How can a binder grip a helical surface where small hydrophobic side chains lie among charged ones? It has to cover the greasy parts without stranding a charge away from both water and a partner. This site belongs to an EscE/YscE/SsaE family type III secretion needle protein co-chaperone from Gammaproteobacteria, and our binder is a nanobody. All structures and binding outcomes here are computed predictions, not measurements.

Target sequence: MARTERSFTSEIPDMTDVNDEPWFSTQQQLIDDERGVERDALLQKLADSARSVKRQMDAGVTPGEFARLDKLRLGLEAATDVVASVWRRHHPA

Starting nanobody: QVQLVESGGGLVQPGRSLRLSCAASGYTLDPYRMAWYRQAPGKQRELVASISIFGTTNYADSVKGRFTISRDNGKNTVYLQMNSLKPEDTAVYYCNVLYTDYWGQGTQVTVSS

Predicted starting complex, target first:
């Protein structure tokens, strides 16, 4: 059982808040993360989720479920890029 | 600690093929994207190809149609099949977990008559 489909979607806070507090908190964690430990932890969680999504898609699902999983795939790809980009911006090397 | 070990380099004539391998160990990071870079003498290291967990690939224009990146199911191994090799492909080839500082030591590819 992967982290399930739902960790990102079901745990995303109400986005009506102007500050986007979950992202603000994550961004601060990445800013403080001099050695890349938090970066690596987030990238691993995203990779674990991606593997779960891929296993489900490969197992054969209804067209509606496939469409939902494909949206999750695109979201995971974007999230991975954002995590890495934010970290690199604040830790130039 | 993630360790990356490249292999498969060598000296070959133009027009021939080589297959590079990169074995990842340490398993503290299950990489979303793996990449091959290369660096020729006196030049900047450049991205050659990358592949995601979903099999999404990207290639540098200079190798498109000649090189193929792939990943072995169930292994932490990524491959670069290099066909129709040209002298300008001569470089040290490095495996990388994309967006990180996890690099292999590199494997030399030399294409010359």

Numbering runs sequentially along each chain rather than following an antibody scheme. Every substitution is made in the template, the best nanobody so far, whose binding loops are CDR1, CDR2 and CDR3.

## Design 1: D30R

Problem: If I introduce D30R, does predicted binding go down?

Solution: Yes, it drops. In CDR1, D30 forms a salt bridge with target R51 and a backbone hydrogen bond to target Q44. The variant cannot be placed reliably, plausibly because arginine turns attraction to R51 into repulsion.

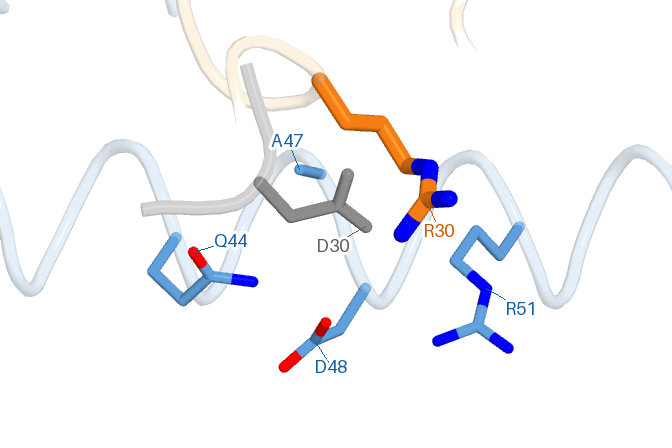
D30R near target Q44, D48 and R51, with the old side chain gray, the new one orange and target residues blue. Dashes in these pictures mark polar contacts in a single prediction; the description keeps to bonds found in a majority of the models.

## Design 2: R33P

Problem: Would you expect R33P to loosen the binder's hold?

Solution: Yes, the modelled hold loosens. R33 only grazes target E77, so lost contacts hardly explain why no convincing complex emerges. Proline may distort the CDR1 backbone.

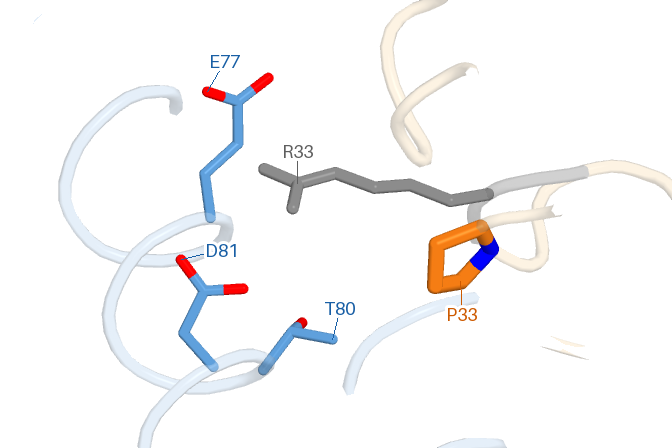
R33P beside target E77, T80 and D81.

## Design 3: F54I

Problem: Would the F54I variant hurt the binder's grip?

Solution: Yes, it is predicted to weaken binding. In CDR2, F54 lies against target A50, V53, K54 and R73. Isoleucine leaves the binding mode uncertain, suggesting that a branched chain cannot replace the broad ring.

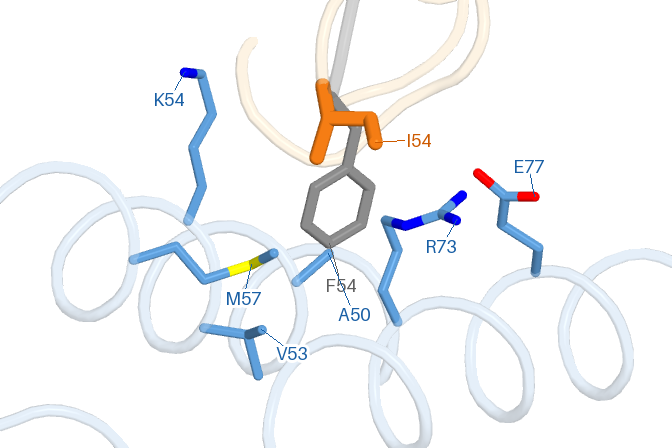
F54I laid onto the template's pose, near target A50, V53, K54 and R73.

## Design 4: L29R

Problem: If I introduce L29R, does binding go down?

Solution: No, predicted binding goes up, and this becomes the template. In CDR1, L29 touches target Q44, whereas R29 rests against target D48 and R51. Its salt bridge to D48 may help, despite the like charge of R51. Contacts also shift elsewhere, blurring the cause: binder D30 gains a backbone hydrogen bond to target R51, and binder D101 loses its salt bridge to target R88.

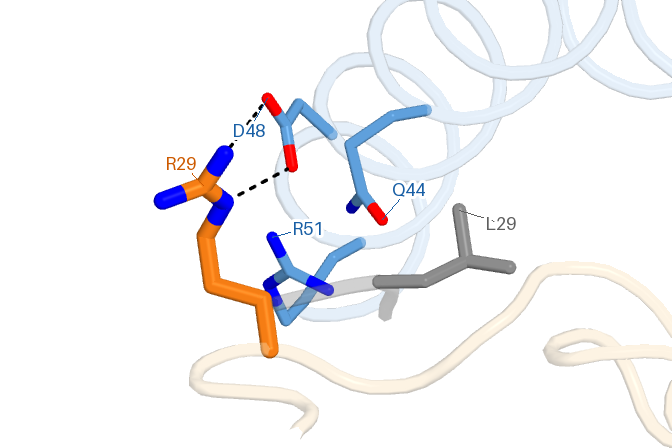
L29R near target Q44, D48 and R51, with the old binder laid onto the new pose.

## Design 5: R33Y

Problem: Would you expect R33Y to loosen the hold?

Solution: No, the predicted hold tightens greatly, and Y33 joins the template. R33 has no steady partner, while tyrosine settles against target T80. Binder Y32, F54 and Y99 gain contacts with target L76, M57 and D81, respectively, although binder T56 loses a hydrogen bond to target E77. The ring seems to seat the wider interface better.

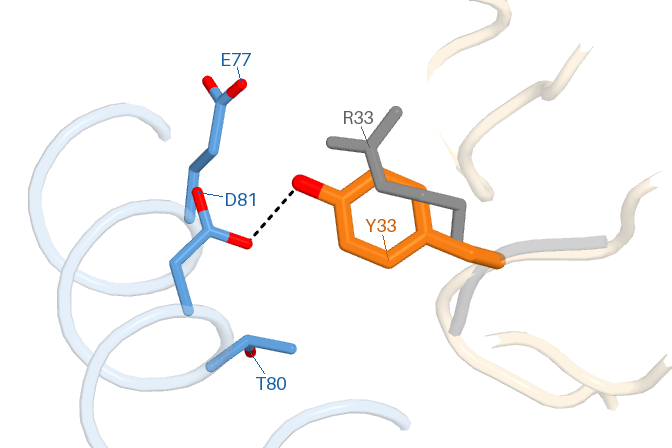
R33Y beside target E77, T80 and D81.

## Design 6: R29Y

Problem: Would R29Y hurt the grip?

Solution: No, predicted binding holds steady. Tyrosine gives up the salt bridge but lies against target Q44, D48 and R51, which may compensate. The template keeps R29.

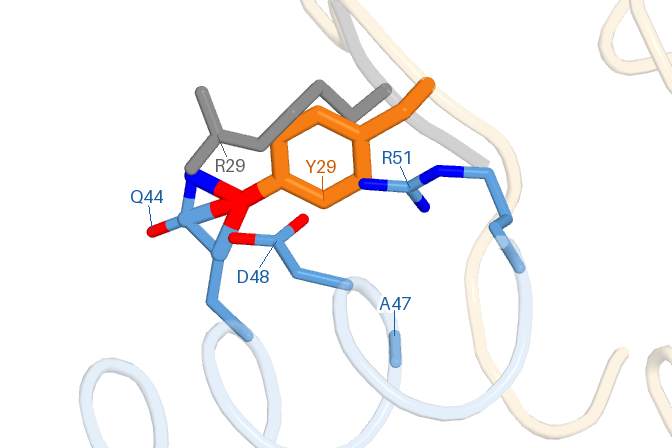
R29Y near target Q44, D48 and R51.

## Design 7: R29F

Problem: So if I introduce R29F, does binding go down?

Solution: No, it is computed to stay level, and R29 remains. F29 makes just a backbone hydrogen bond to target R51, so the bridge to target D48 looks dispensable.

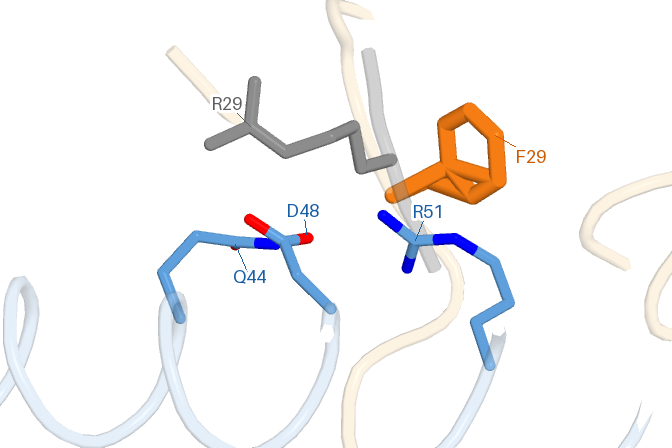
R29F near target Q44, D48 and R51.

## Design 8: F54I

Problem: Would you expect F54I to loosen the current template's hold?

Solution: Yes, the modelled hold loosens sharply. F54 now covers target M57 as well as A50, V53, K54 and R73, and isoleucine again yields no dependable placement. This patch, including the long stems of lysine and arginine, probably suits a flat ring.

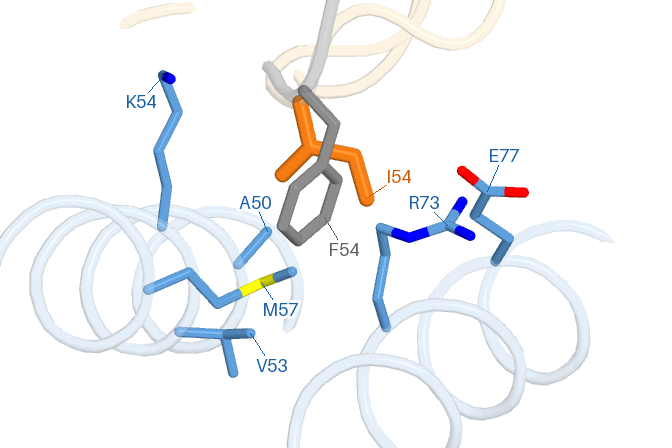
F54I among target A50, V53, K54, M57 and R73.

## Design 9: R29K

Problem: Would R29K hurt the grip?

Solution: No, binding is expected to hold steady, so the template stands. Lysine still touches target R51 but misses the bridge to target D48, further evidence of a tolerant position.

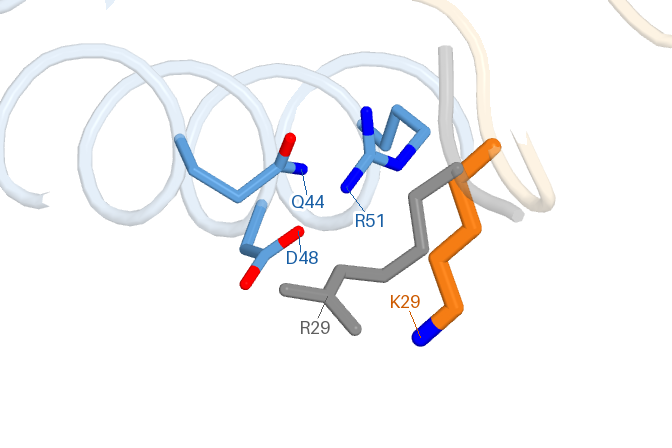
R29K near target Q44, D48 and R51.

## Design 10: T100D

Problem: If I introduce T100D, does predicted binding go down?

Solution: Yes, it drops steeply. In CDR3, T100 only brushes target R39, D40 and L43. Aspartate forms a salt bridge to R39 but sits near the like charge of D40, while binder R29, I53 and F54 lose packing. Repulsion and the cost of shedding water may outweigh the new bridge.

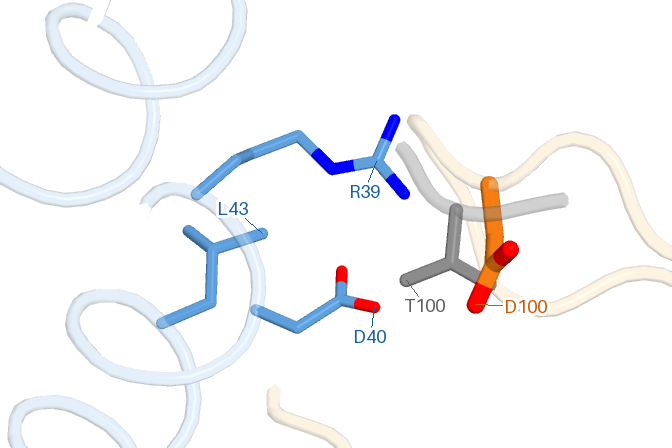
T100D beside target R39, D40 and L43.

## Design 11: Y102N

Problem: Would you expect Y102N to loosen the hold?

Solution: Yes, it loosens in the prediction. Y102 leans on target D40, whereas the shorter asparagine finds no lasting partner. Binder Y99 also loses packing against target T80 and D81, so the ring may help steady CDR3.

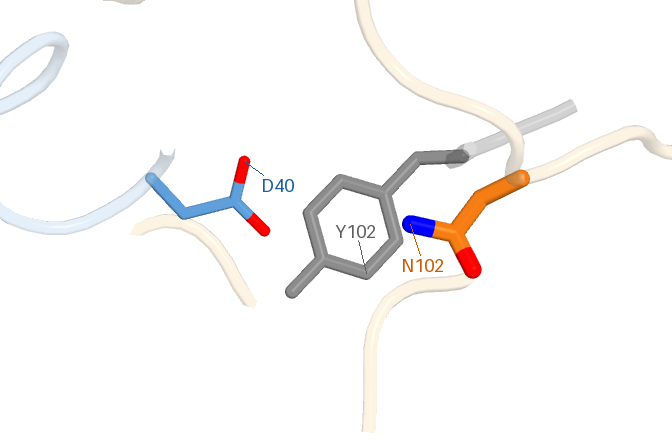
Y102N beside target D40.

## Design 12: Y102K

Problem: Would Y102K hurt the grip?

Solution: No, predicted binding is about the same, and Y102 stays. Lysine replaces packing against target D40 with a salt bridge. Either way of reaching that residue appears to serve.

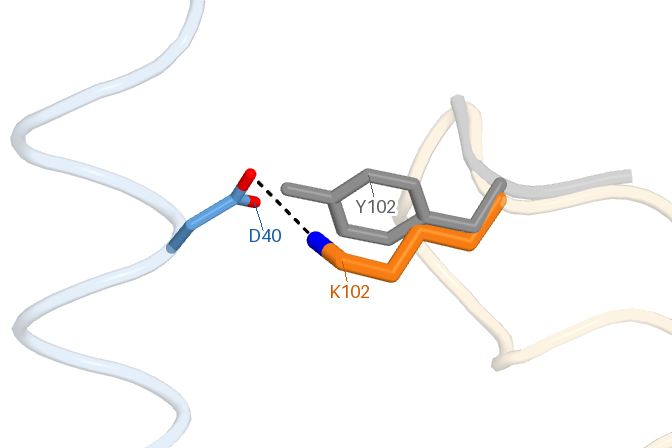
Y102K beside target D40.

## Design 13: P31D

Problem: If I introduce P31D, does binding go down?

Solution: Yes, predicted binding falls sharply, with no reliable docked arrangement. P31 makes only glancing contact with target A47, which explains little. Proline may shape CDR1, or aspartate may be poorly accommodated beside a nonpolar surface.

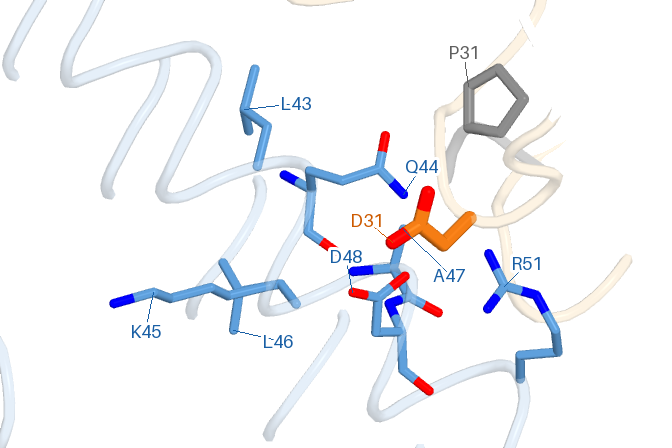
P31D laid onto the template's pose, near target Q44, A47 and D48.

## Design 14: Y99S

Problem: Would you expect Y99S to loosen the hold?

Solution: Yes, the computed hold is much looser. In CDR3, Y99 covers target T80, D81 and A84, hydrogen bonds to D81 and bonds through its backbone to target R39. Serine scarcely reaches the target, probably leaving this surface uncovered, and binder I53 and F54 also lose contacts.

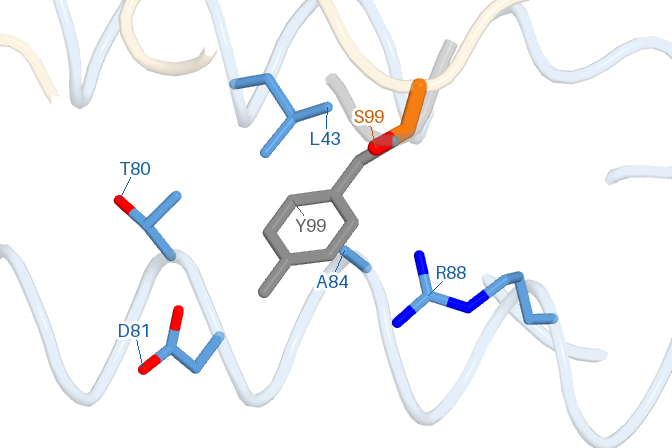
Y99S near target T80, D81, A84 and R88.

## Design 15: Y99L

Problem: Would Y99L hurt the grip?

Solution: Yes, it is predicted to weaken binding greatly. Leucine still touches target T80 and A84 but loses the hydrogen bonds to target D81 and R39. Binder Y33 gains a bond to target E77, while binder F54 leaves target M57. Hydrophobic bulk alone seems insufficient here.

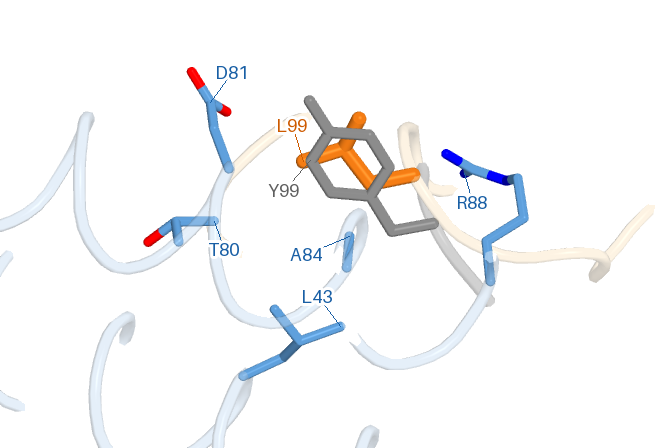
Y99L near target T80, D81 and A84.

## Design 16: Y32S

Problem: If I introduce Y32S, does predicted binding go down?

Solution: Yes, it drops. In CDR1, Y32 nestles among target L46, A47, A50, L76, E77 and T80 and hydrogen bonds to the E77 backbone. Serine retains only A47. Binder S52 and T56 gain hydrogen bonds to target E77, and binder F54 now touches it, apparently too little to replace the ring.

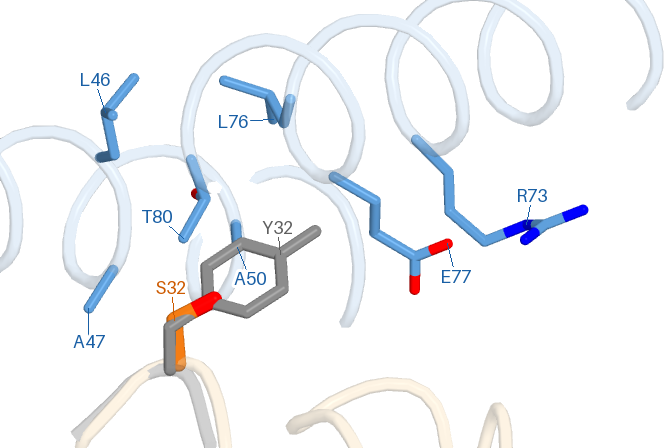
Y32S among target L46, A47, A50, L76, E77 and T80.

## Design 17: Y32F

Problem: Would you expect Y32F to loosen the hold?

Solution: No, the predicted hold tightens, and F32 enters the template. Phenylalanine preserves the ring's packing while giving up the bond to the target E77 backbone. As with serine, binder S52, F54 and T56 engage E77. Removing the hydroxyl may let CDR2 settle there, this time without emptying the pocket.

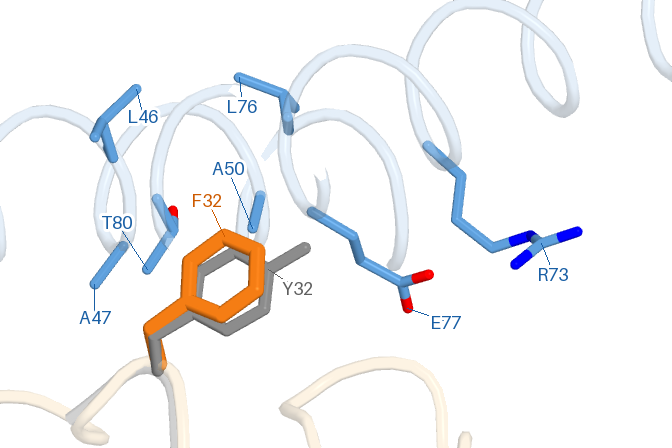
Y32F among target L46, A47, A50, L76, E77 and T80.

## Design 18: D101N

Problem: Would D101N hurt the grip?

Solution: No, modelled binding holds steady, and D101 stays. This CDR3 aspartate forms a salt bridge with target R39, which asparagine merely skims. The bridge apparently adds little, perhaps because water competes for both charges.

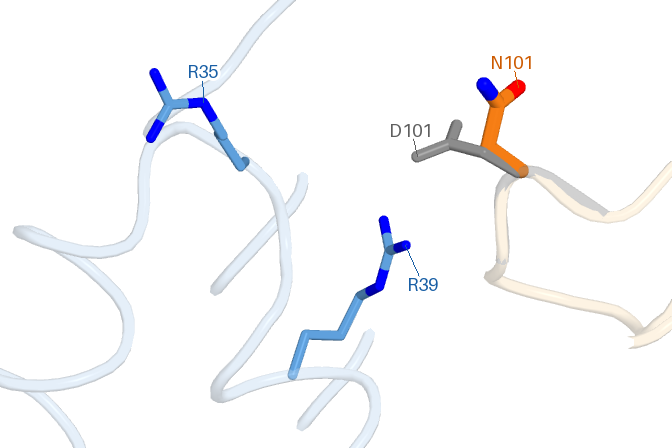
D101N near target R35 and R39.

## Design 19: R29N

Problem: If I introduce R29N, does binding go down?

Solution: No, predicted binding stays level, and the template is unchanged. Asparagine trades the salt bridge to target D48 for a hydrogen bond. The contacts do not explain why such varied residues match arginine when leucine falls short.

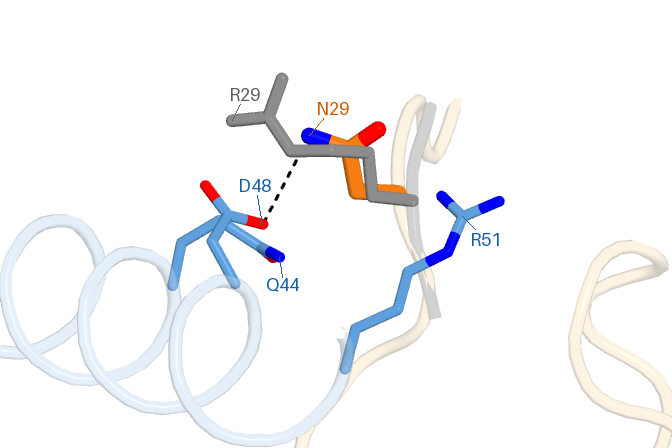
R29N near target Q44, D48 and R51.

## What this target wants

The best nanobody is design 17, which carries L29R, Y32F and R33Y and is predicted to bind far better than the start, with a confidently modelled interface.

Final sequence: QVQLVESGGGLVQPGRSLRLSCAASGYTRDPFYMAWYRQAPGKQRELVASISIFGTTNYADSVKGRFTISRDNGKNTVYLQMNSLKPEDTAVYYCNVLYTDYWGQGTQVTVSS

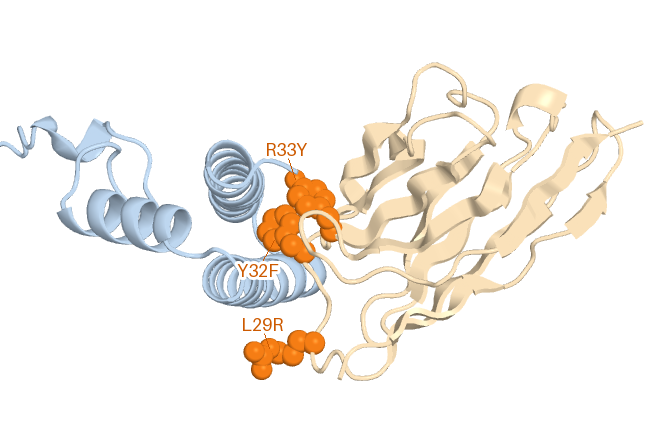
The final complex, with the target pale blue, the binder pale orange and side chains that differ from the start as orange spheres.

The predictions favor aromatic rings across the target's helices. Binder position 32 prefers phenylalanine in the pocket by target L46 and L76, and position 33 benefits from tyrosine against target T80. Binder F54 covers the patch around target V53 and M57, while binder Y99 combines packing with a hydrogen bond to target D81.

Around this core, binder S52 and T56 offer hydroxyls to target E77, binder D30 is best kept over arginine, and position 102 favors a side chain that reaches target D40. Binder position 29 accepts varied chemistry, and 101 can lose its charge.

The predictions argue against smaller, nonaromatic replacements at binder positions 32, 54 and 99, proline at 33, and aspartate at 31 or 100. A new salt bridge alone is a poor guide to predicted binding, so weigh the neighboring charges and the packing it may disturb.